The starting design is an 81-residue minibinder that rests its first and third helices against a helix and a neighboring strand and loop of UPF0102 protein EDF46_0786, from Actinomycetes.

Target: MTEDRTHSSPDRGSSPDRGSRLELGAAGEEIAAEYLRECGYRVLARNWRCPEGEIDIVVADDDWVVVVEVKTRSSHAAGHPFESVTPTKLARLRRLTGAWARENPREGSRLRVDAVAVTVAGTAPPTVEHLENVA

Starting design: MKRRRTILSVFYEFFRLLSEYQDGKMSLSEFASELKKTIRESLSKKQRKSFFILLGNYLKNSGIEDEALKAALEEIIKENQ

A model of the two together, with the target as the first chain:
């Protein structure tokens, strides 16, 4: 069984930190989608799933189809700053991009993988960082 | 009638209104009224859900000492759930 609608957990009165983090991630994805539209992309899909995993956002313009990985952070990490882009994750993103392209052929378009980080610190407006061509 | 704005742009407007209130250029009731108007006129229902999640996160982490301001923002969030 591979259905995964995990973010809508019914545990409403007992786990506020967990529910808050899930909701914050969904809000961060909305900010990322709006950012990408303002960059001139059209959103083709959100939370697209296939047997190999899930793509957060797929966007396109006249030249590119871009698979976008979104990460939402609620504060800076104490200790170690981490790059979340590992060889294993990049390989998975490339496989997901191939899966998307097989199911959604688009003539004349090139394929790209981007990452978008949304930081939602409590002392400032949210910020967006966009790294193009990470895979 | 009016164009949709992004969640982020309405967050920047929230900070502008907040600054005017904190500088004494706007009353709390005017601040609350203008913020509600901005949200209503600028954001779709789906955008509002995300905006209020982010506003709640801001309140939790901002360290606001102004209890009346905090209560007004909490009321705005509650009215839109």
């Amino acid at each position: 069984m591979t259905e995964d609608r995990t973010h809508s957990s019914p545990d409403r009165g007992s786990s506020p930190d967990r529910g808050s983090r899930l909701e914050l991630g969904a809000a961060g994805e909305e900010i990322a989608a709006e950012y990408l539209r303002e960059c001139g992309y059209r959103v083709l899909a959100r939370n697209w799933r296939c047997p190999e995993g899930e793509i957060d956002i797929v966007v396109a313009d006249d030249d590119w189809v871009v698979v976008v990985e979104v990460k939402t952070r609620s504060s800076h990490a104490a200790g170690h700053p981490f790059e979340s882009v590992t060889p294993t994750k990049l390989a998975r993103l490339r496989r997901l991009t191939g899966a998307w392209a097989r199911e959604n052929p688009r003539e004349g378009s090139r394929l790209r993988v981007d990452a978008v980080a949304v930081t939602v610190a409590g002392t400032a407006p949210p910020t967006v960082e966009h790294l193009e061509n990470v895979a | 009638m009016k164009r949709r704005r992004t969640i982020l742009s309405v967050f920047y407007e929230f900070f502008r209104l907040l600054s005017e209130y904190q500088d004494g250029k706007m009353s709390l009731s005017e601040f609350a009224s203008e913020l509600k108007k901005t949200i209503r006129e600028s954001l779709s229902k789906k955008q509002r859900k995300s905006f209020f999640i982010l506003l709640g996160n801001y309140l939790k982490n901002s360290g606001i000492e102004d209890e009346a301001l905090k209560a007004a923002l909490e009321e705005i969030i509650k009215e839109n759930q």

Binder I7, S50, I53 and L54 line the target helix around A27 and I31, while binder L8, F11, Y12, F15 and Y58 cover the target loop from G122 to P126. All complexes here are modeled, so every binding outcome is a prediction, not a measurement. Each mutant is built on the template, the best binder so far, and residues are the binder's unless assigned to the target.

## F11Y+S50A+N57F

What does F11Y+S50A+N57F do? It ranks about level with the template, which stays. Y11 adds target P125, and A50 keeps the serine's contacts. F57 trades a hydrogen bond to the target V120 backbone for wider packing, while Y58 leaves target G122, so gains and losses may cancel.

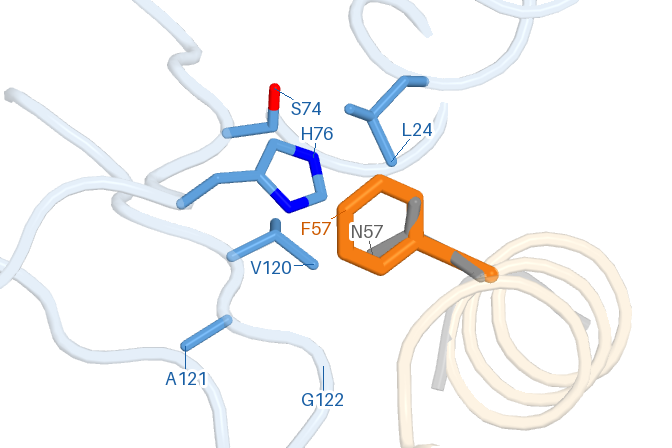
N57F with target L24, S74 and V120 to G122, showing the old side chain gray, the new orange and the target blue. Each close-up shows one of several predicted models, with close polar atoms joined by dashes; some don't hold up in repeat predictions, and the text doesn't count them.

## L8V+Y12L+I53M

How does L8V+Y12L+I53M fare? It ranks far worse and cannot be placed reliably on the target. Smaller side chains may loosen the cover over target P125 and P126, or flexible methionine may fit poorly beside target L24 and A27.

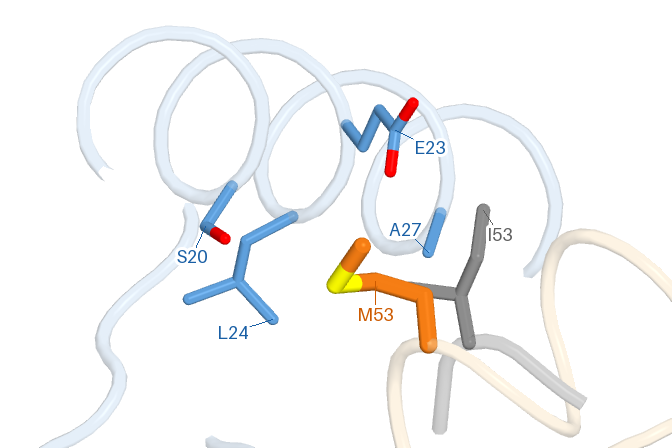
I53M beside target E23, L24 and A27.

## L8M+N61Q

Do the longer side chains of L8M+N61Q help? The mutant scores below the template. M8 keeps target P126 and adds target I31, and Q61 hydrogen-bonds to the backbone of target G122, which N61 only grazes. These added contacts do not explain the decline.

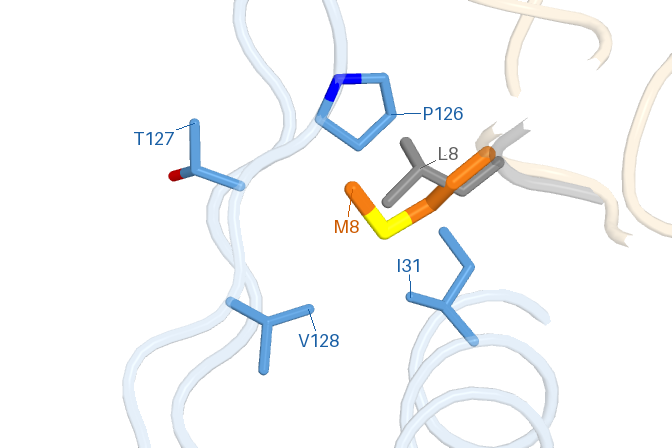
L8M among target I31, P126 and V128.

## K46M+Y58W+K60R

Where does K46M+Y58W+K60R land? It comes out behind in the prediction. W58 gains a hydrogen bond to the target G122 backbone, but neither M46 nor R60 holds a steady contact. Losing the salt bridge from K46 to target E30 is a plausible cost.

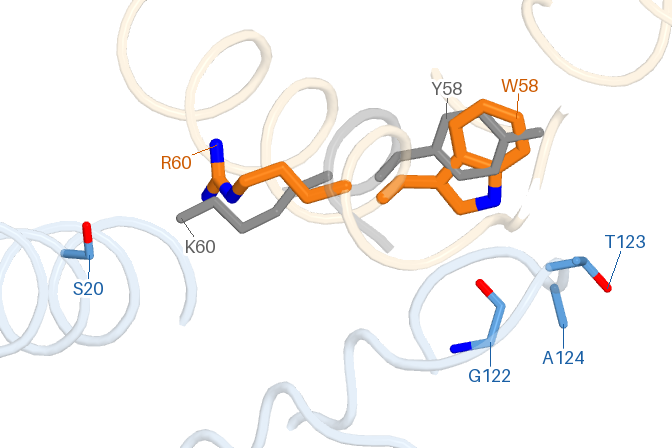
Y58W+K60R with target S20, G122 and T123.

## T6R+S50Y+I53L

What comes of T6R+S50Y+I53L? It scores far below the template, and its placement is uncertain. Small S50 sits against target A27 and E30, where a tyrosine ring may not fit, though the other mutations could contribute.

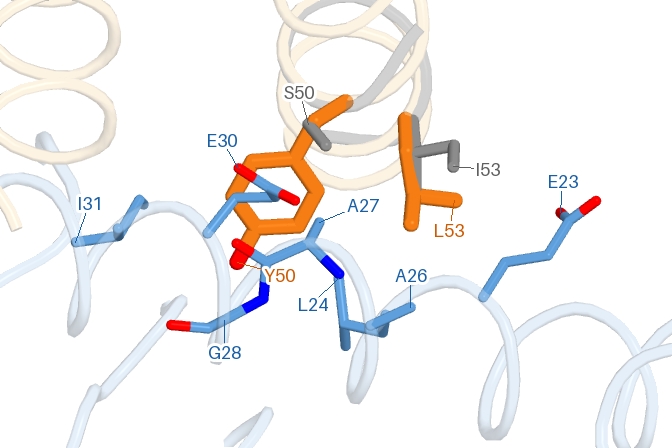
S50Y+I53L overlaid on the template's pose, near target L24, A27 and E30.

## Y12K+Y58N

What if Y12K+Y58N replaces two tyrosines? This mutant ranks better and becomes the template. K12 still lies against target P125, presumably using its hydrocarbon stem. N58 keeps contact with target G122 and adds a hydrogen bond to the target A121 backbone, a possible source of the gain.

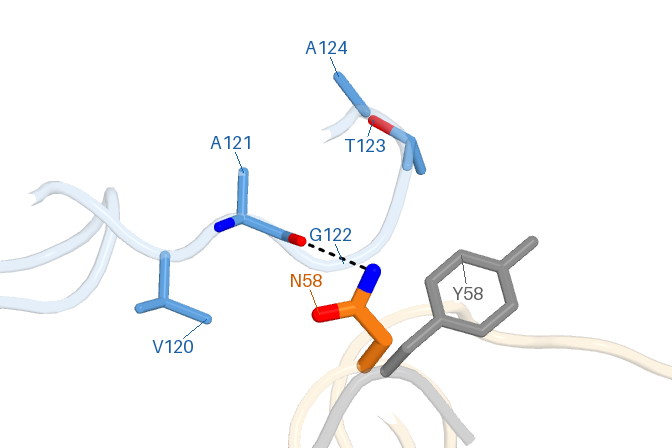
Y58N beside target A121, G122 and T123.

## I7W+N58I+S62Q

How does I7W+N58I+S62Q compare? It falls far behind in the prediction, with no dependable binding arrangement. Tryptophan may be too bulky for the place I7 fills against target E30, I31 and E34, and I58 cannot make asparagine's side-chain hydrogen bond.

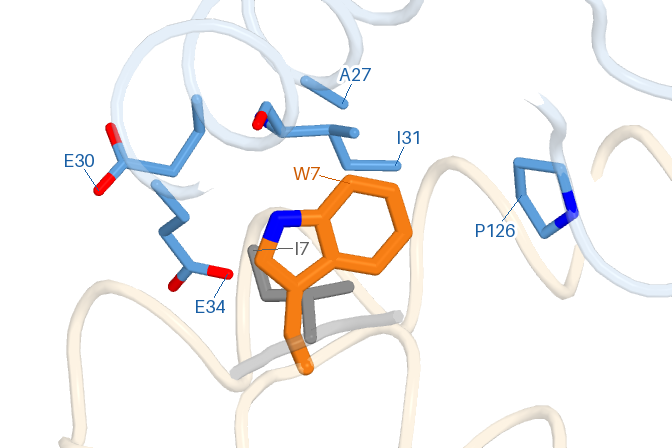
I7W overlaid on the template's pose, near target E30, I31 and E34.

## K12R+F15L

What is the effect of K12R+F15L? The pair ranks worse. R12 swaps packing on target P125 for a hydrogen bond to the target P126 backbone. L15 only brushes the loop where F15 covers target T123 to P125, a loss that may outweigh the new bond.

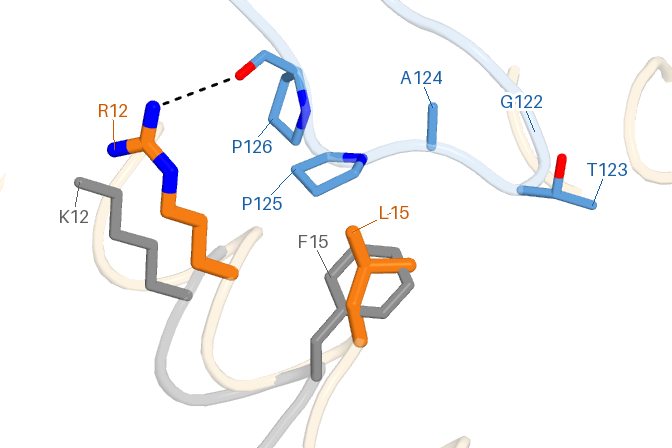
K12R+F15L along target G122 to P126.

## I7Y+L54V

And I7Y+L54V? It scores far below the template and finds no convincing position. I7 and L54 both touch target I31, so enlarging one while shrinking the other may spoil a shared hydrophobic fit.

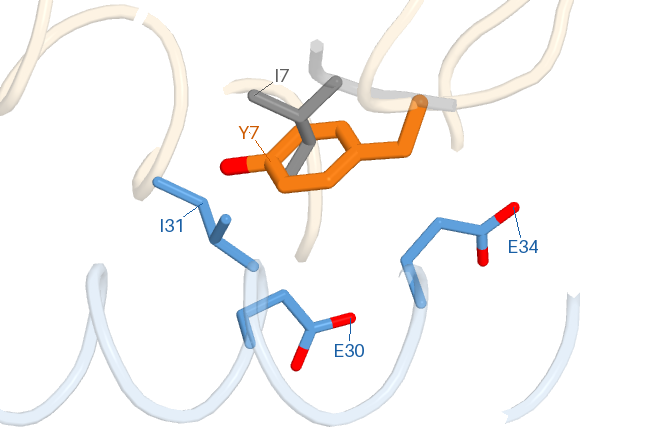
I7Y beside target E30, I31 and E34.

## F15E+G56E+N58F

What happens with F15E+G56E+N58F? It ranks far worse, leaving the modeled complex uncertain. E15 puts a charge where a ring meets nonpolar target A124 and P125, and both new glutamates may be repelled by the acidic target helix. F58 also gives up asparagine's hydrogen bond.

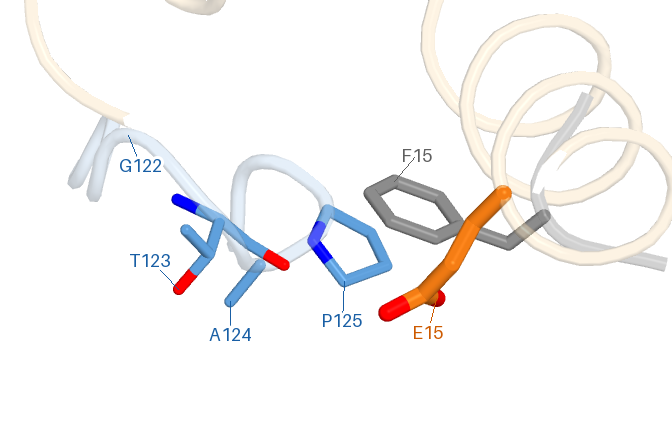
F15E near target T123, A124 and P125.

## F11L+N58L

How do the leucines of F11L+N58L perform? They come out behind in the prediction. L11 keeps target P126, while L58 lies along target V120 to G122 without the asparagine's hydrogen bond. That loss, or K12 slipping off target P125, may be responsible.

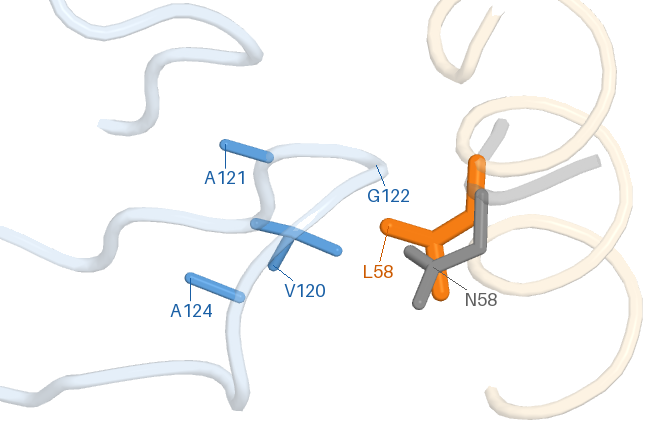
N58L beside target V120, A121 and G122.

## T6Q+I7W+I53H

Where does T6Q+I7W+I53H rank? Far worse than the template, with no trustworthy placement. All three original residues touch the target helix. Tryptophan may again crowd target I31, and histidine is a more polar partner for target A27 than isoleucine.

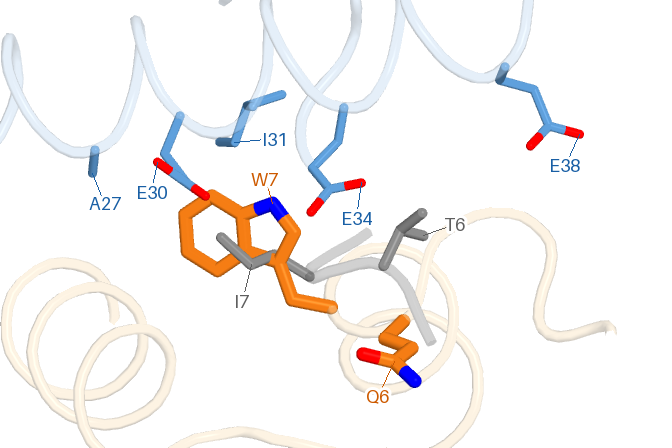
T6Q+I7W with target I31, E34 and E38.

## T6N+L54I+N61T

Does T6N+L54I+N61T shift the ranking? It scores about the same, so the template stays. I54 keeps leucine's contacts with target A27, I31 and V120, suggesting that either isomer fits. N6 loses target E38 and T61 loses a faint touch on target G122, at no evident net cost.

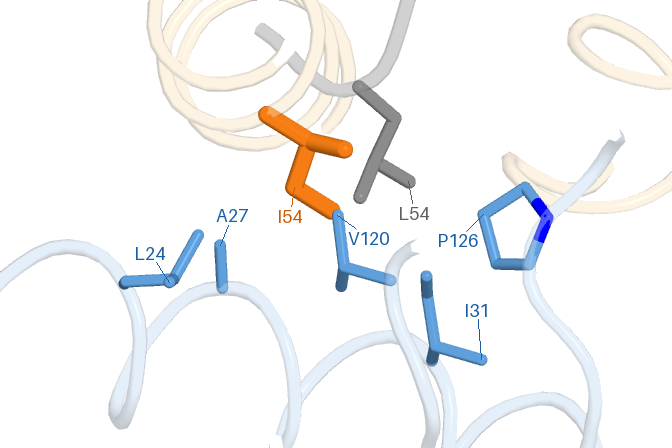
L54I among target A27, I31 and V120.

## S50R+I53K

What do the positive charges of S50R+I53K bring? The mutant comes out far behind in the prediction and cannot be positioned with confidence. Although acidic target E23 and E30 are close, both original residues also touch target A27, where long charged chains probably fit badly.

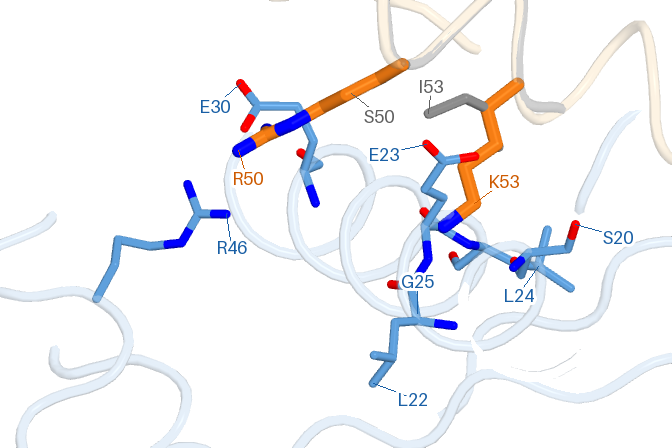
S50R+I53K overlaid on the template's pose, near target E23, L24 and E30.

## L8I+F15L+N58F

How does L8I+F15L+N58F turn out? It scores above the template and replaces it. I8 adds target I31 to its contact with target P126, L15 keeps only target P125, and F58 trades asparagine's contacts for packing on target T123. F15L and N58F each appear in earlier losing mutants, so I8 or the combination may be what helps.

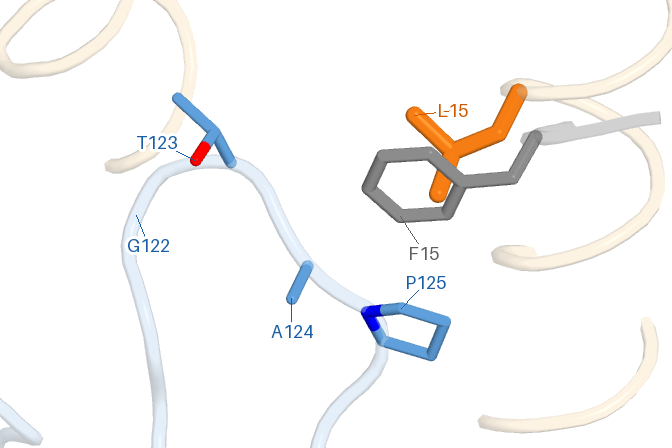
F15L beside target T123, A124 and P125.

## I7V+N57F

What follows from I7V+N57F? It ranks worse than the new template. V7 keeps the backbone hydrogen bond to target E34 but no longer reaches target E30. F57 spreads from target L24 onto target S74, V120 and G122, apparently without making up the difference.

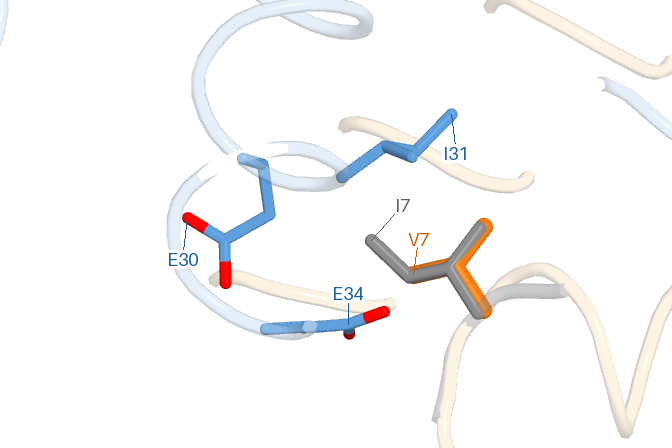
I7V beside target E30, I31 and E34.

## I7V+V10A

What about I7V+V10A? This pair scores far below the template. V7 again misses target E30, and L54 leaves target A27. Neither V10 nor A10 steadily touches the target, so the larger drop may reflect poorer packing within the binder.

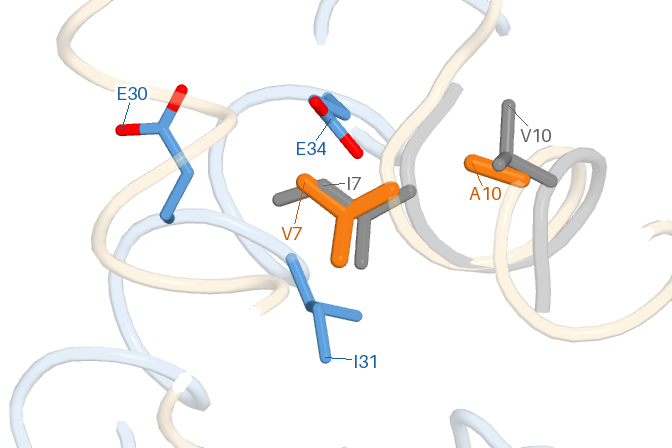
I7V+V10A with target E30, I31 and E34.

## F11L+Q47E+I53P

How does F11L+Q47E+I53P do? It ranks far worse, and its binding position is unresolved. Proline probably distorts the third helix, while E47 places a negative charge beside target E34, the hydrogen-bond partner of Q47. L11 also offers less surface to target P125 and P126.

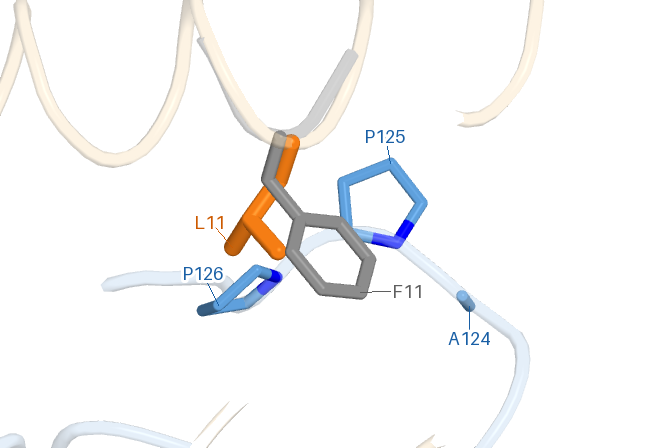
F11L overlaid on the template's pose, near target A124, P125 and P126.

## F11Y+S29D

What does F11Y+S29D change? It comes out ahead in the prediction and becomes the template. Y11 stays on target P125 and P126 and adds packing and a backbone hydrogen bond at target T123. N57 leaves target L24 and bonds to the target G122 backbone. Position 29 has no steady target contact either way, so tyrosine is the likelier cause, though it is not tested alone.

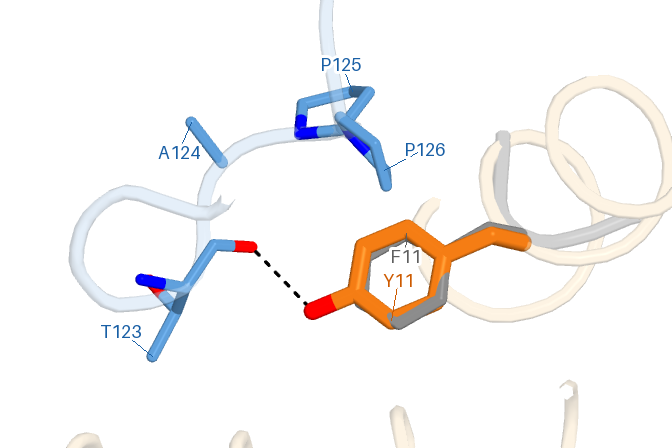
F11Y beside target T123, P125 and P126.

## The resulting design

The best design overall carries L8I+F11Y+Y12K+F15L+S29D+Y58F. It ranks far better than the start, and its interface is modeled with confidence.

Final design: MKRRRTIISVYKEFLRLLSEYQDGKMSLDEFASELKKTIRESLSKKQRKSFFILLGNFLKNSGIEDEALKAALEEIIKENQ

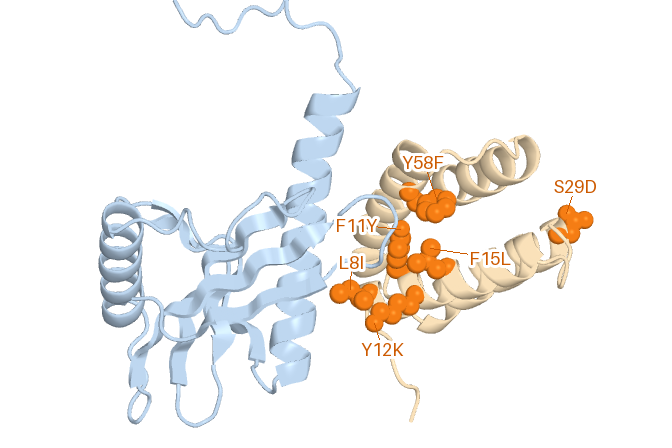
The final complex, with the target pale blue, the binder pale orange and side chains that differ from the start as orange spheres.

What does this target want from a binder? Along its helix, the predictions favor closely fitted aliphatic side chains: I7 and I8 against target I31, and I53 against target L24 and A27, with a small residue at 50 and leucine or isoleucine at 54. K46 and Q47 supply polar partners for target E30 and E34.

At the target loop, they favor Y11, K12 and L15 covering the prolines, F58 against target T123, and hydrogen bonds from Y11 and N57 to the backbone.

They disfavor mutants with aromatics or valine at 7, bulk at 50, replacements for I53, or glutamate at 15 or 47. Because every mutant combines mutations, these preferences are inferences, and extra contacts alone do not guarantee better predicted binding.